A nanobody against an SCP domain protein from Mucorineae

The starting design was a 114-residue nanobody that sat against an SCP domain-containing protein from Mucorineae, holding it through CDR3 and the framework. All structures and binding outcomes here were computed by a model, and none was measured in an assay. Numbering runs sequentially along each chain and follows no antibody scheme.

Target sequence: MLKSIVSTFAVLFWVATQAQPLDKRAIPSNSDIQTILNVHNTFRARHSSPPLVWNATLANFANQWTLRCQFAHSGGPYGENLALRTANWNATVSAWYNEVSLYDYNNPGFSSSTGHFTQVVWKDTTQVGCAVTSCPNLNGNFYACEYSPRGNVIWGGTDPNRFFRTNVLPPRT

Starting nanobody: QVQLQESGGGLVQAGGSLRLSCAASGSNFRFADMGWYRQAPGKQREFVAISGVDYTNYAGSVKGRFTISRDNAKNTVYLQMNSLEPEDTAVYYCNVNKGVVGYWGQGTQVTVSA

Computed backbone of the complex, before any changes:
């Protein structure tokens, strides 16, 4: 006589928490590209760095990376800045730059607390490309910018921070 | 754990006023950018106002009518909305950025009737 085991599973329906107010994700529009460039180049001019130009290959790389919805560096060949749940491109680039308040020009070098700023203003970087993906698992927008030539280069010799001194200059006022 | 709580929304007649509040908890946001965004049905979210450490900015459509302010001791940002019009009807969201990570409230409904 086989006893039937009736398992009752309580199905918990979670009311979705209020998600961040997200826009549908796309490759940046022309308006977004102008915002990204204008904000970067305003900050770069403060630090005597030449303006960046847009590179679609970098933007495609950023798009493919953000589509994975994993808030981590790609390990790719470009310089890379990431942000999560910032409101728009202006706010995103400004958040990266605002690490400037922590940077010590008398002790130049890489730090996780200033590395976004140093990439934004890196003098030898000439090109940028960016994307954003709306990531449900991250509760918001995942932003990435890719930079070429990459910044934050540490030299392997006796003066490891020489490239920070030449590429991250104090602001002009 | 960071949490944002908006309050102060509601129904108001055109020409009226409302004051929104957004209280942040779970961290110190003294130097964060704090801002307001809104989304009407069927439209994309749009910028309203932002208060940073040394700056304040407004969307052109609200400049002169809305005033953002903050109380850093309470981790709270406010939006005073005057001369409200039906086009201001939306869900209003608070956004607070700490470094490269943003936080969002659940939103508060503002409805402006003719």
């Amino acid at each position: 006589m086989l006893k039937s085991i009736v398992s009752t599973f309580a199905v918990l329906f979670w009311v979705a928490t209020q998600a961040q107010p997200l826009d549908k994700r796309a490759i940046p529009s022309n308006s977004d590209i102008q915002t990204i460039l204008n904000v970067h180049n305003t900050f770069r001019a403060r630090h005597s760095s030449p303006p960046l130009v847009w590179n679609a290959t970098l933007a495609n790389f950023a798009n493919q990376w953000t589509l994975r919805c994993q808030f981590a560096h790609s390990g790719g060949p470009y310089g890379e800045n990431l942000a999560l749940r910032t409101a728009n491109w202006n706010a995103t680039v400004s958040a990266w730059y605002n690490e400037v308040s922590l940077y010590d020009y008398n002790n130049p070098g890489f730090s996780s607390s200033t590395g976004h700023f140093t990439q934004v203003v890196w003098k030898d970087t000439t090109q940028v490309g960016c994307a954003v993906t709306s990531c449900p698992n991250l509760n918001g927008n995942f932003y990435a910018c890719e930079y070429s030539p990459r910044g934050n280069v540490i030299w392997g010799g006796t003066d490891p921070n020489r490239f920070f001194r030449t590429n991250v200059l104090p602001p002009r006022t | 754990q960071v949490q944002l709580q908006e309050s102060g929304g509601g129904l108001v007649q055109a020409g009226g006023s409302l004051r929104l509040s957004c209280a942040a908890s779970g961290s110190n946001f003294r130097f964060a950018d704090m801002g307001w965004y809104r989304q009407a049905p069927g439209k994309q979210r749009e910028f309203v106002a932002i208060s940073g450490v040394d700056y304040t900015n407004y969307a052109g459509s609200v400049k002169g009518r809305f005033t953002i302010s903050r109380d850093n001791a309470k981790n709270t940002v406010y939006l005073q909305m005057n001369s409200l019009e039906p086009e201001d009807t939306a869900v209003y969201y608070c956004n607070v950025n700490k470094g490269v990570v943003g936080y969002w409230g659940q939103g508060t409904q503002v409805t402006v009737s003719a």

In CDR3, Val100 and Gly102 made backbone hydrogen bonds with the target's strand residue Leu84, and Gly102 also bonded to Arg85. Binder Val100 packed against target Ala83, Trp96 and His116, and binder Val101 against Phe71. Framework residues Tyr37, Arg45, Tyr93 and Trp104 between them engaged the target's Gln20, Pro21, Arg85 and Ala87. Each trial made replacements in the nanobody and was compared with the incumbent, the best design so far.

Trial 1 made N57Q in CDR2, and the predicted interface was far worse than the starting design's. Asn57 had no steady contact with the target, and the variant could not be placed with confidence. The contacts did not explain so large an effect from one extra methylene. Asn57 stayed.

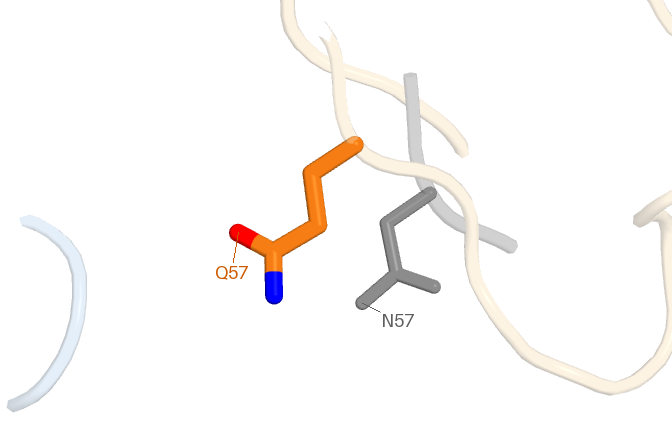
N57Q, with no target residue near enough to draw; close-ups show the old side chain in gray, the new in orange and target residues in blue. Each close-up shows one of several predicted models, with close polar atoms joined by dashes; the text follows the consensus of the predictions, so the two can differ.

Trial 2 combined F31L and D33L in CDR1 with V100A in CDR3, and predicted binding improved greatly. Phe31 had made no steady contact, whereas Leu31 packed against target Leu102 and hydrogen-bonded through its backbone to Asn98. Asp33 had only grazed Asn98, but Leu33 lay on Ala91, Ser94 and Ala95, a helical patch of small side chains suited to a nonpolar partner. Ala100 kept Ala83 and the Leu84 bond while giving up Trp96 and His116. The pose shifted, bringing binder Ile50 onto Ala91 and binder Val53 onto Asn98 and Ser101. No replacement could be credited alone, and all three were carried forward.

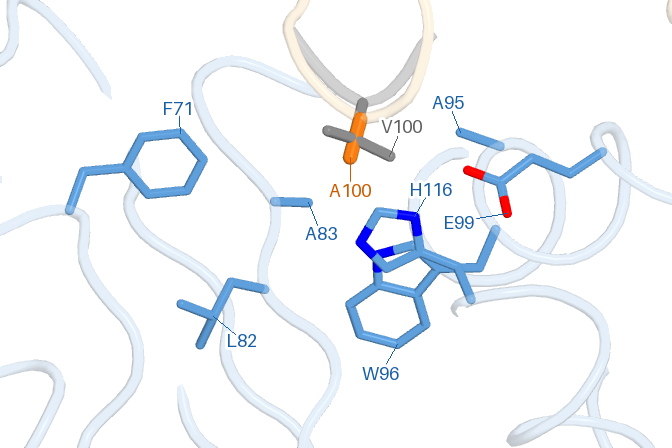
V100A among target Phe71, Ala83, Trp96 and His116.

Trial 3 made V101P, G102A and Y103E in CDR3, which were predicted to lower affinity sharply from the incumbent's baseline. No reliable pose emerged. Val101 had packed on target Phe71, Gly102 had bonded to Leu84 and Arg85, and Tyr103 had brushed Arg85. Proline restricts the backbone and alanine adds bulk where glycine had none, so either may have disturbed the pairing with the target's strand. All three were discarded.

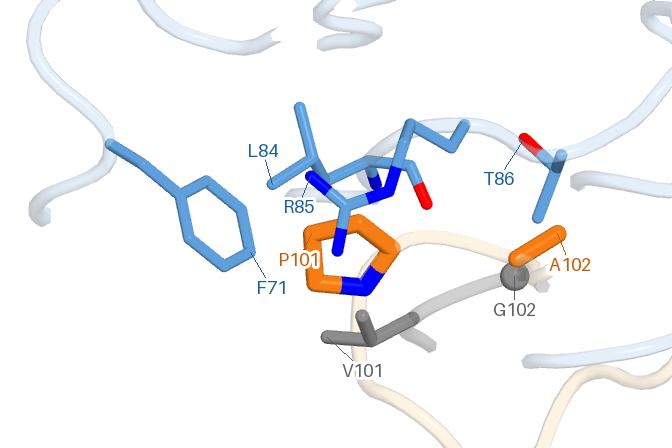
V101P and G102A laid onto the earlier pose, near target Phe71, Leu84 and Arg85.

Trial 4 made L33V, and the modelled interface fell far below the incumbent's. Val33 touched target Ala95 and Asn98 but lost Ala91 and Ser94. Valine is shorter and branches closer to the backbone, so it probably could not span the patch as leucine had. New packing by binder Val53 on Asn98 and Tyr55 on Ser94 did not compensate, and Leu33 remained.

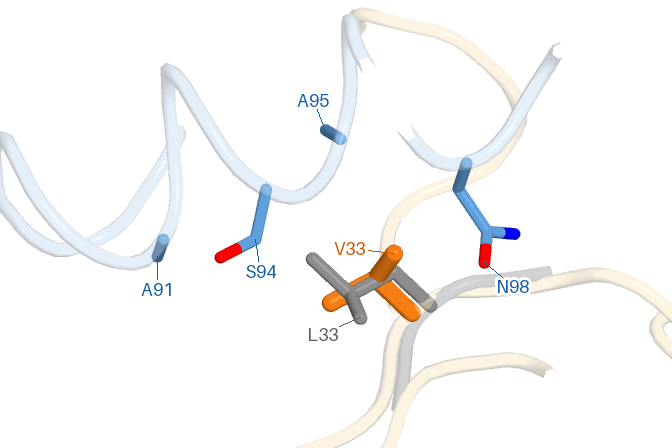
L33V beside target Ala91, Ser94, Ala95 and Asn98.

Trial 5 made G99I in CDR3, and predicted binding deteriorated. Gly99 had scarcely touched target Ala95, while Ile99 packed on Ser113. A small polar serine offers little to a large hydrophobic group, and the loop may also have needed glycine's flexibility just ahead of its strand pairing. Gly99 was kept.

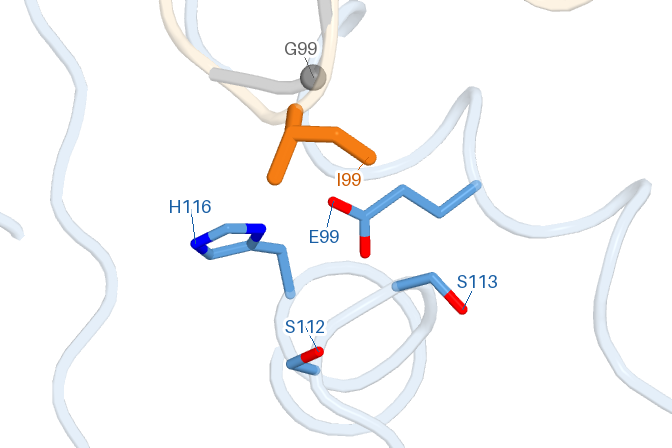
G99I near target Glu99, Ser112, Ser113 and His116.

Trial 6 made D54V in CDR2, which raised predicted affinity over the incumbent's. Asp54 had no steady partner, whereas Val54 packed against the target's own Val100. Exchanging a carboxylate, which is costly to shield from water, for a nonpolar group plausibly suited this spot. The variant became the incumbent.

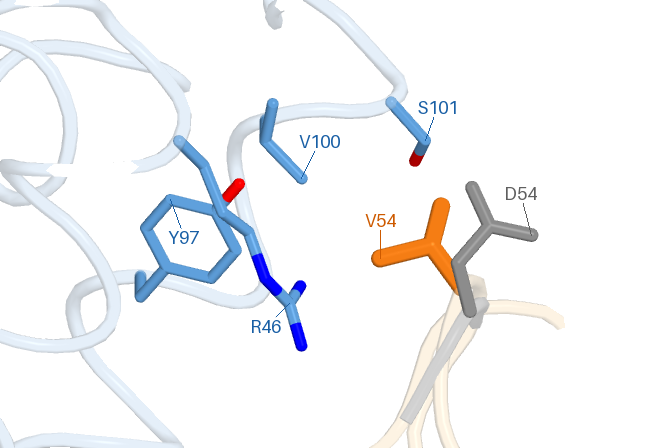
D54V near target Arg46, Tyr97, Val100 and Ser101.

Trial 7 made N97F in CDR3, and the computed interface was much poorer than the incumbent's. Asn97 had only lightly touched the target's loop residues Arg85 and Thr86, and with phenylalanine the model found no convincing arrangement. Light contact need not mean spare room, and the ring may have crowded that loop. Asn97 stayed.

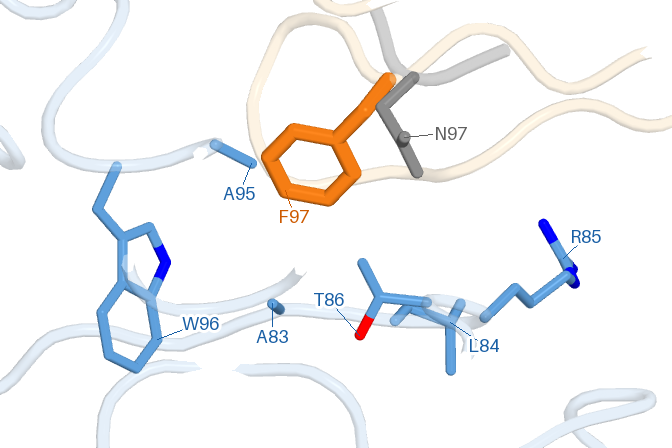
N97F near target Leu84, Arg85, Thr86 and Ala95.

Trial 8 combined L31F, L33P and A100S, and modelled binding weakened greatly. The variant had no dependable pose. It removed both leucines from the target's helix, where they had covered Leu102 and the Ala91 patch, and put a hydroxyl on the residue that had packed against Ala83. Any of these could have been costly, and none was kept.

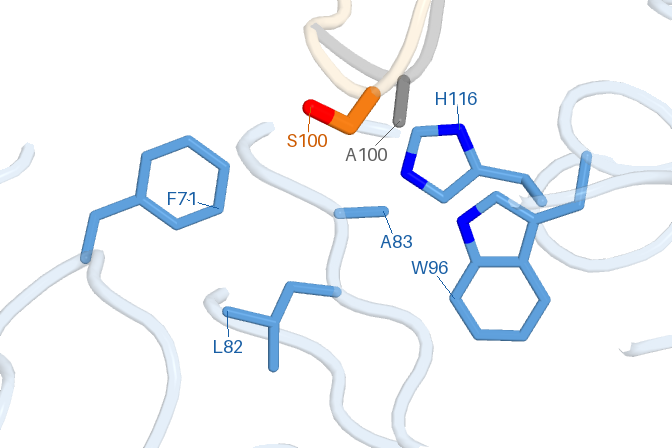
A100S near target Leu82, Ala83, Trp96 and His116.

Trial 9 made A100G, which was predicted to lower affinity far below the incumbent's. Gly100 preserved the backbone bond with target Leu84 but lost the packing on Ala83. Binder Asn95 gained a bond to the backbone of Arg85, and binder Asn97 a contact with Ala95, without making up the difference. Alanine's methyl group seemed to matter, perhaps both as packing and as a restraint on the backbone. Ala100 remained.

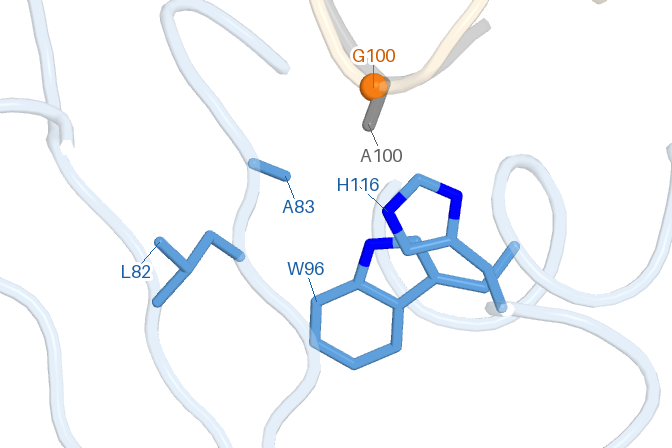
A100G near target Leu82, Ala83, Trp96 and His116.

Trial 10 combined I50V in CDR2 with N97L and G102Y in CDR3, and the predicted interface was far inferior to the incumbent's. Its placement was uncertain. Ile50 had packed on target Ala91, and valine shortened it, while the other two replacements added bulk beside the Leu84 to Thr86 stretch. Crowding there was plausible but not isolated. The incumbent stood.

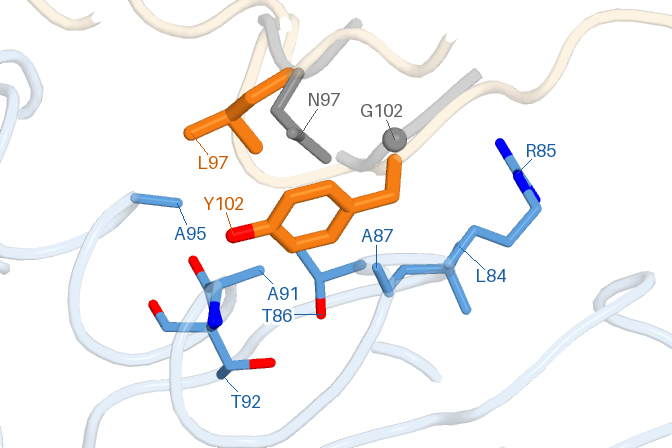
N97L and G102Y laid onto the earlier pose, near target Leu84, Arg85, Thr86 and Ala87.

Trial 11 made L33Y, G52I and N97Y, and computed binding deteriorated severely. No pose could be trusted. Leu33 had rested on the target's helix, Gly52 had grazed Asn98, and Asn97 had grazed Arg85 and Thr86. All three side chains grew, perhaps beyond what the interface could hold, and all were dropped.

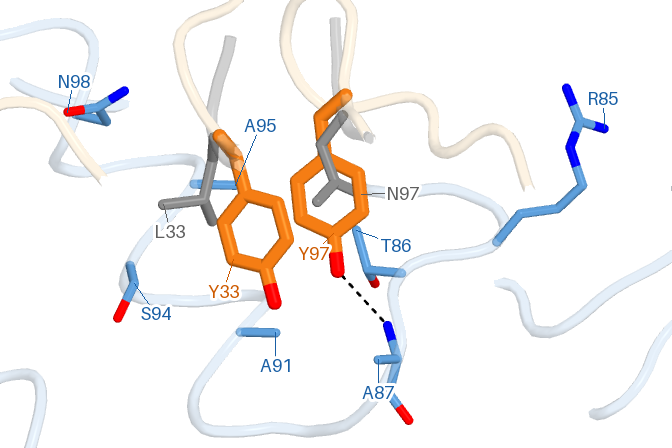
L33Y and N97Y near target Arg85, Thr86, Ala91, Ser94 and Ala95.

Trial 12 combined L31I, V54A and Y103E, which lowered predicted affinity relative to the incumbent. Ile31 kept leucine's contacts with target Asn98 and Leu102. Ala54 lost the packing on target Val100 and merely brushed Asn98. Glu103 turned a faint contact with Arg85 into a salt bridge, and binder Asn95 bonded to that arginine's backbone. Exposed salt bridges often yield little, and the lost packing may have outweighed this one, though the effects were not separated. None was retained.

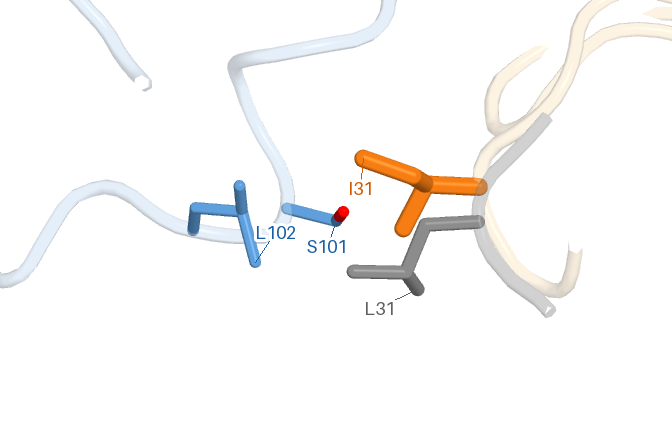
L31I beside target Ser101 and Leu102.

Trial 13 made V53I, G99R and G102D, and the modelled interface was much worse than the incumbent's. The model could not settle on a pose. Val53 had engaged target Asn98 and Ser101, and isoleucine lengthened it only modestly. The likelier trouble lay in exchanging two CDR3 glycines for charged residues, especially Gly102, which had bonded to Leu84 and Arg85. The set was rejected.

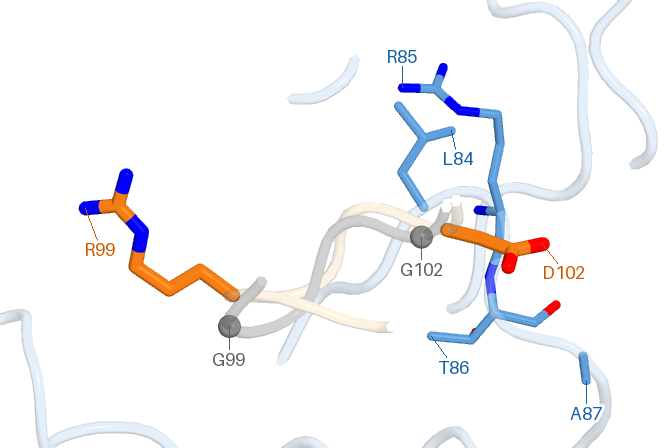
G99R and G102D laid onto the earlier pose, near target Leu84, Arg85, Thr86 and Ala87.

Trial 14 made N57Q on the current incumbent, and predicted binding improved. Asn57 had still lacked a steady contact, but the longer Gln57 hydrogen-bonded to target Asn90, one amide pairing with another. The same replacement had fared far worse in trial 1, and the intervening shift in pose had probably brought Asn90 within reach. Gln57 was carried forward.

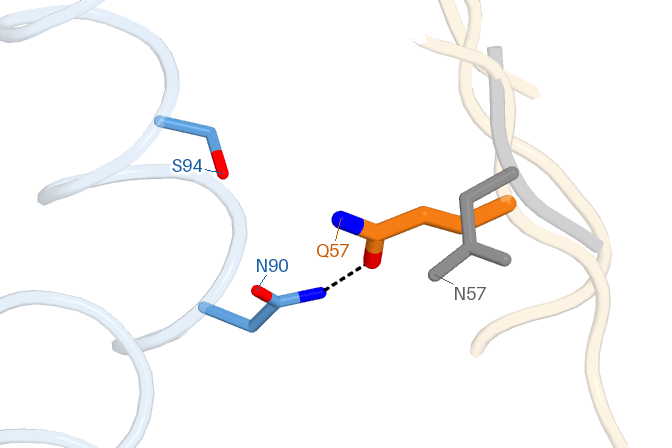
N57Q beside target Asn90 and Ser94.

Trial 15 made L33F, which cut predicted affinity steeply from the incumbent's level. Phe33 kept target Ala91, Ser94 and Ala95 and added Asn98, so lost contacts were not the explanation. The rigid ring may have fitted the patch less well. Since valine had also fared poorly, shape appeared to count beyond hydrophobicity, and Leu33 stayed.

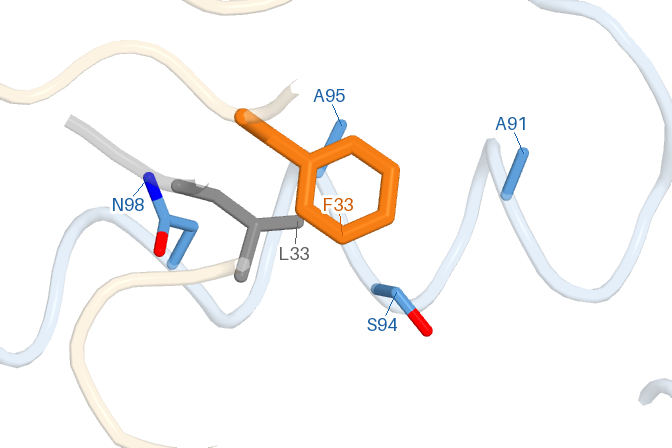
L33F against target Ala91, Ser94, Ala95 and Asn98.

The best design overall came from trial 14 and carried F31L, D33L, D54V, N57Q and V100A. It was predicted to bind far better than the start, with a confidently modelled interface.

Final nanobody: QVQLQESGGGLVQAGGSLRLSCAASGSNFRLALMGWYRQAPGKQREFVAISGVVYTQYAGSVKGRFTISRDNAKNTVYLQMNSLEPEDTAVYYCNVNKGAVGYWGQGTQVTVSA

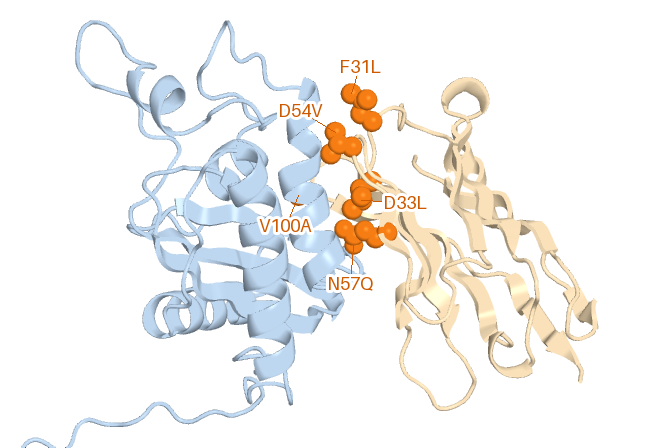
The final complex, with the target pale blue, the binder pale orange and side chains that differ from the start as orange spheres.

The predictions favored a binder that held two parts of this target together. Along the target's strand and adjoining loop, they favored backbone hydrogen bonds from binder Ala100 and Gly102 to Leu84, with Ala100's methyl on Ala83, Val101 on Phe71, and Tyr37 and Trp104 on Ala87. Along the helix, they favored medium aliphatic side chains, with binder Leu33 on Ala91, Ser94 and Ala95, Leu31 on Leu102, and Val53 on Ser101. Backbone bonds from binder residues 31 and 53 held Asn98, Tyr55 lay against Phe43 and Ser94, and Gln57 supplied an amide for Asn90. Valine was preferred to aspartate at binder position 54, although its contact with target Val100 was not evident in the final model.

The predictions disfavored valine or phenylalanine at binder position 33, glycine at 100, and bulky side chains at 97 or 99. Every variant lacking Gly102 also fared far worse, though always with other replacements present. Throughout, added contacts alone did not ensure better predicted binding, and the value of a side chain appeared to depend on its fit and on the pose around it.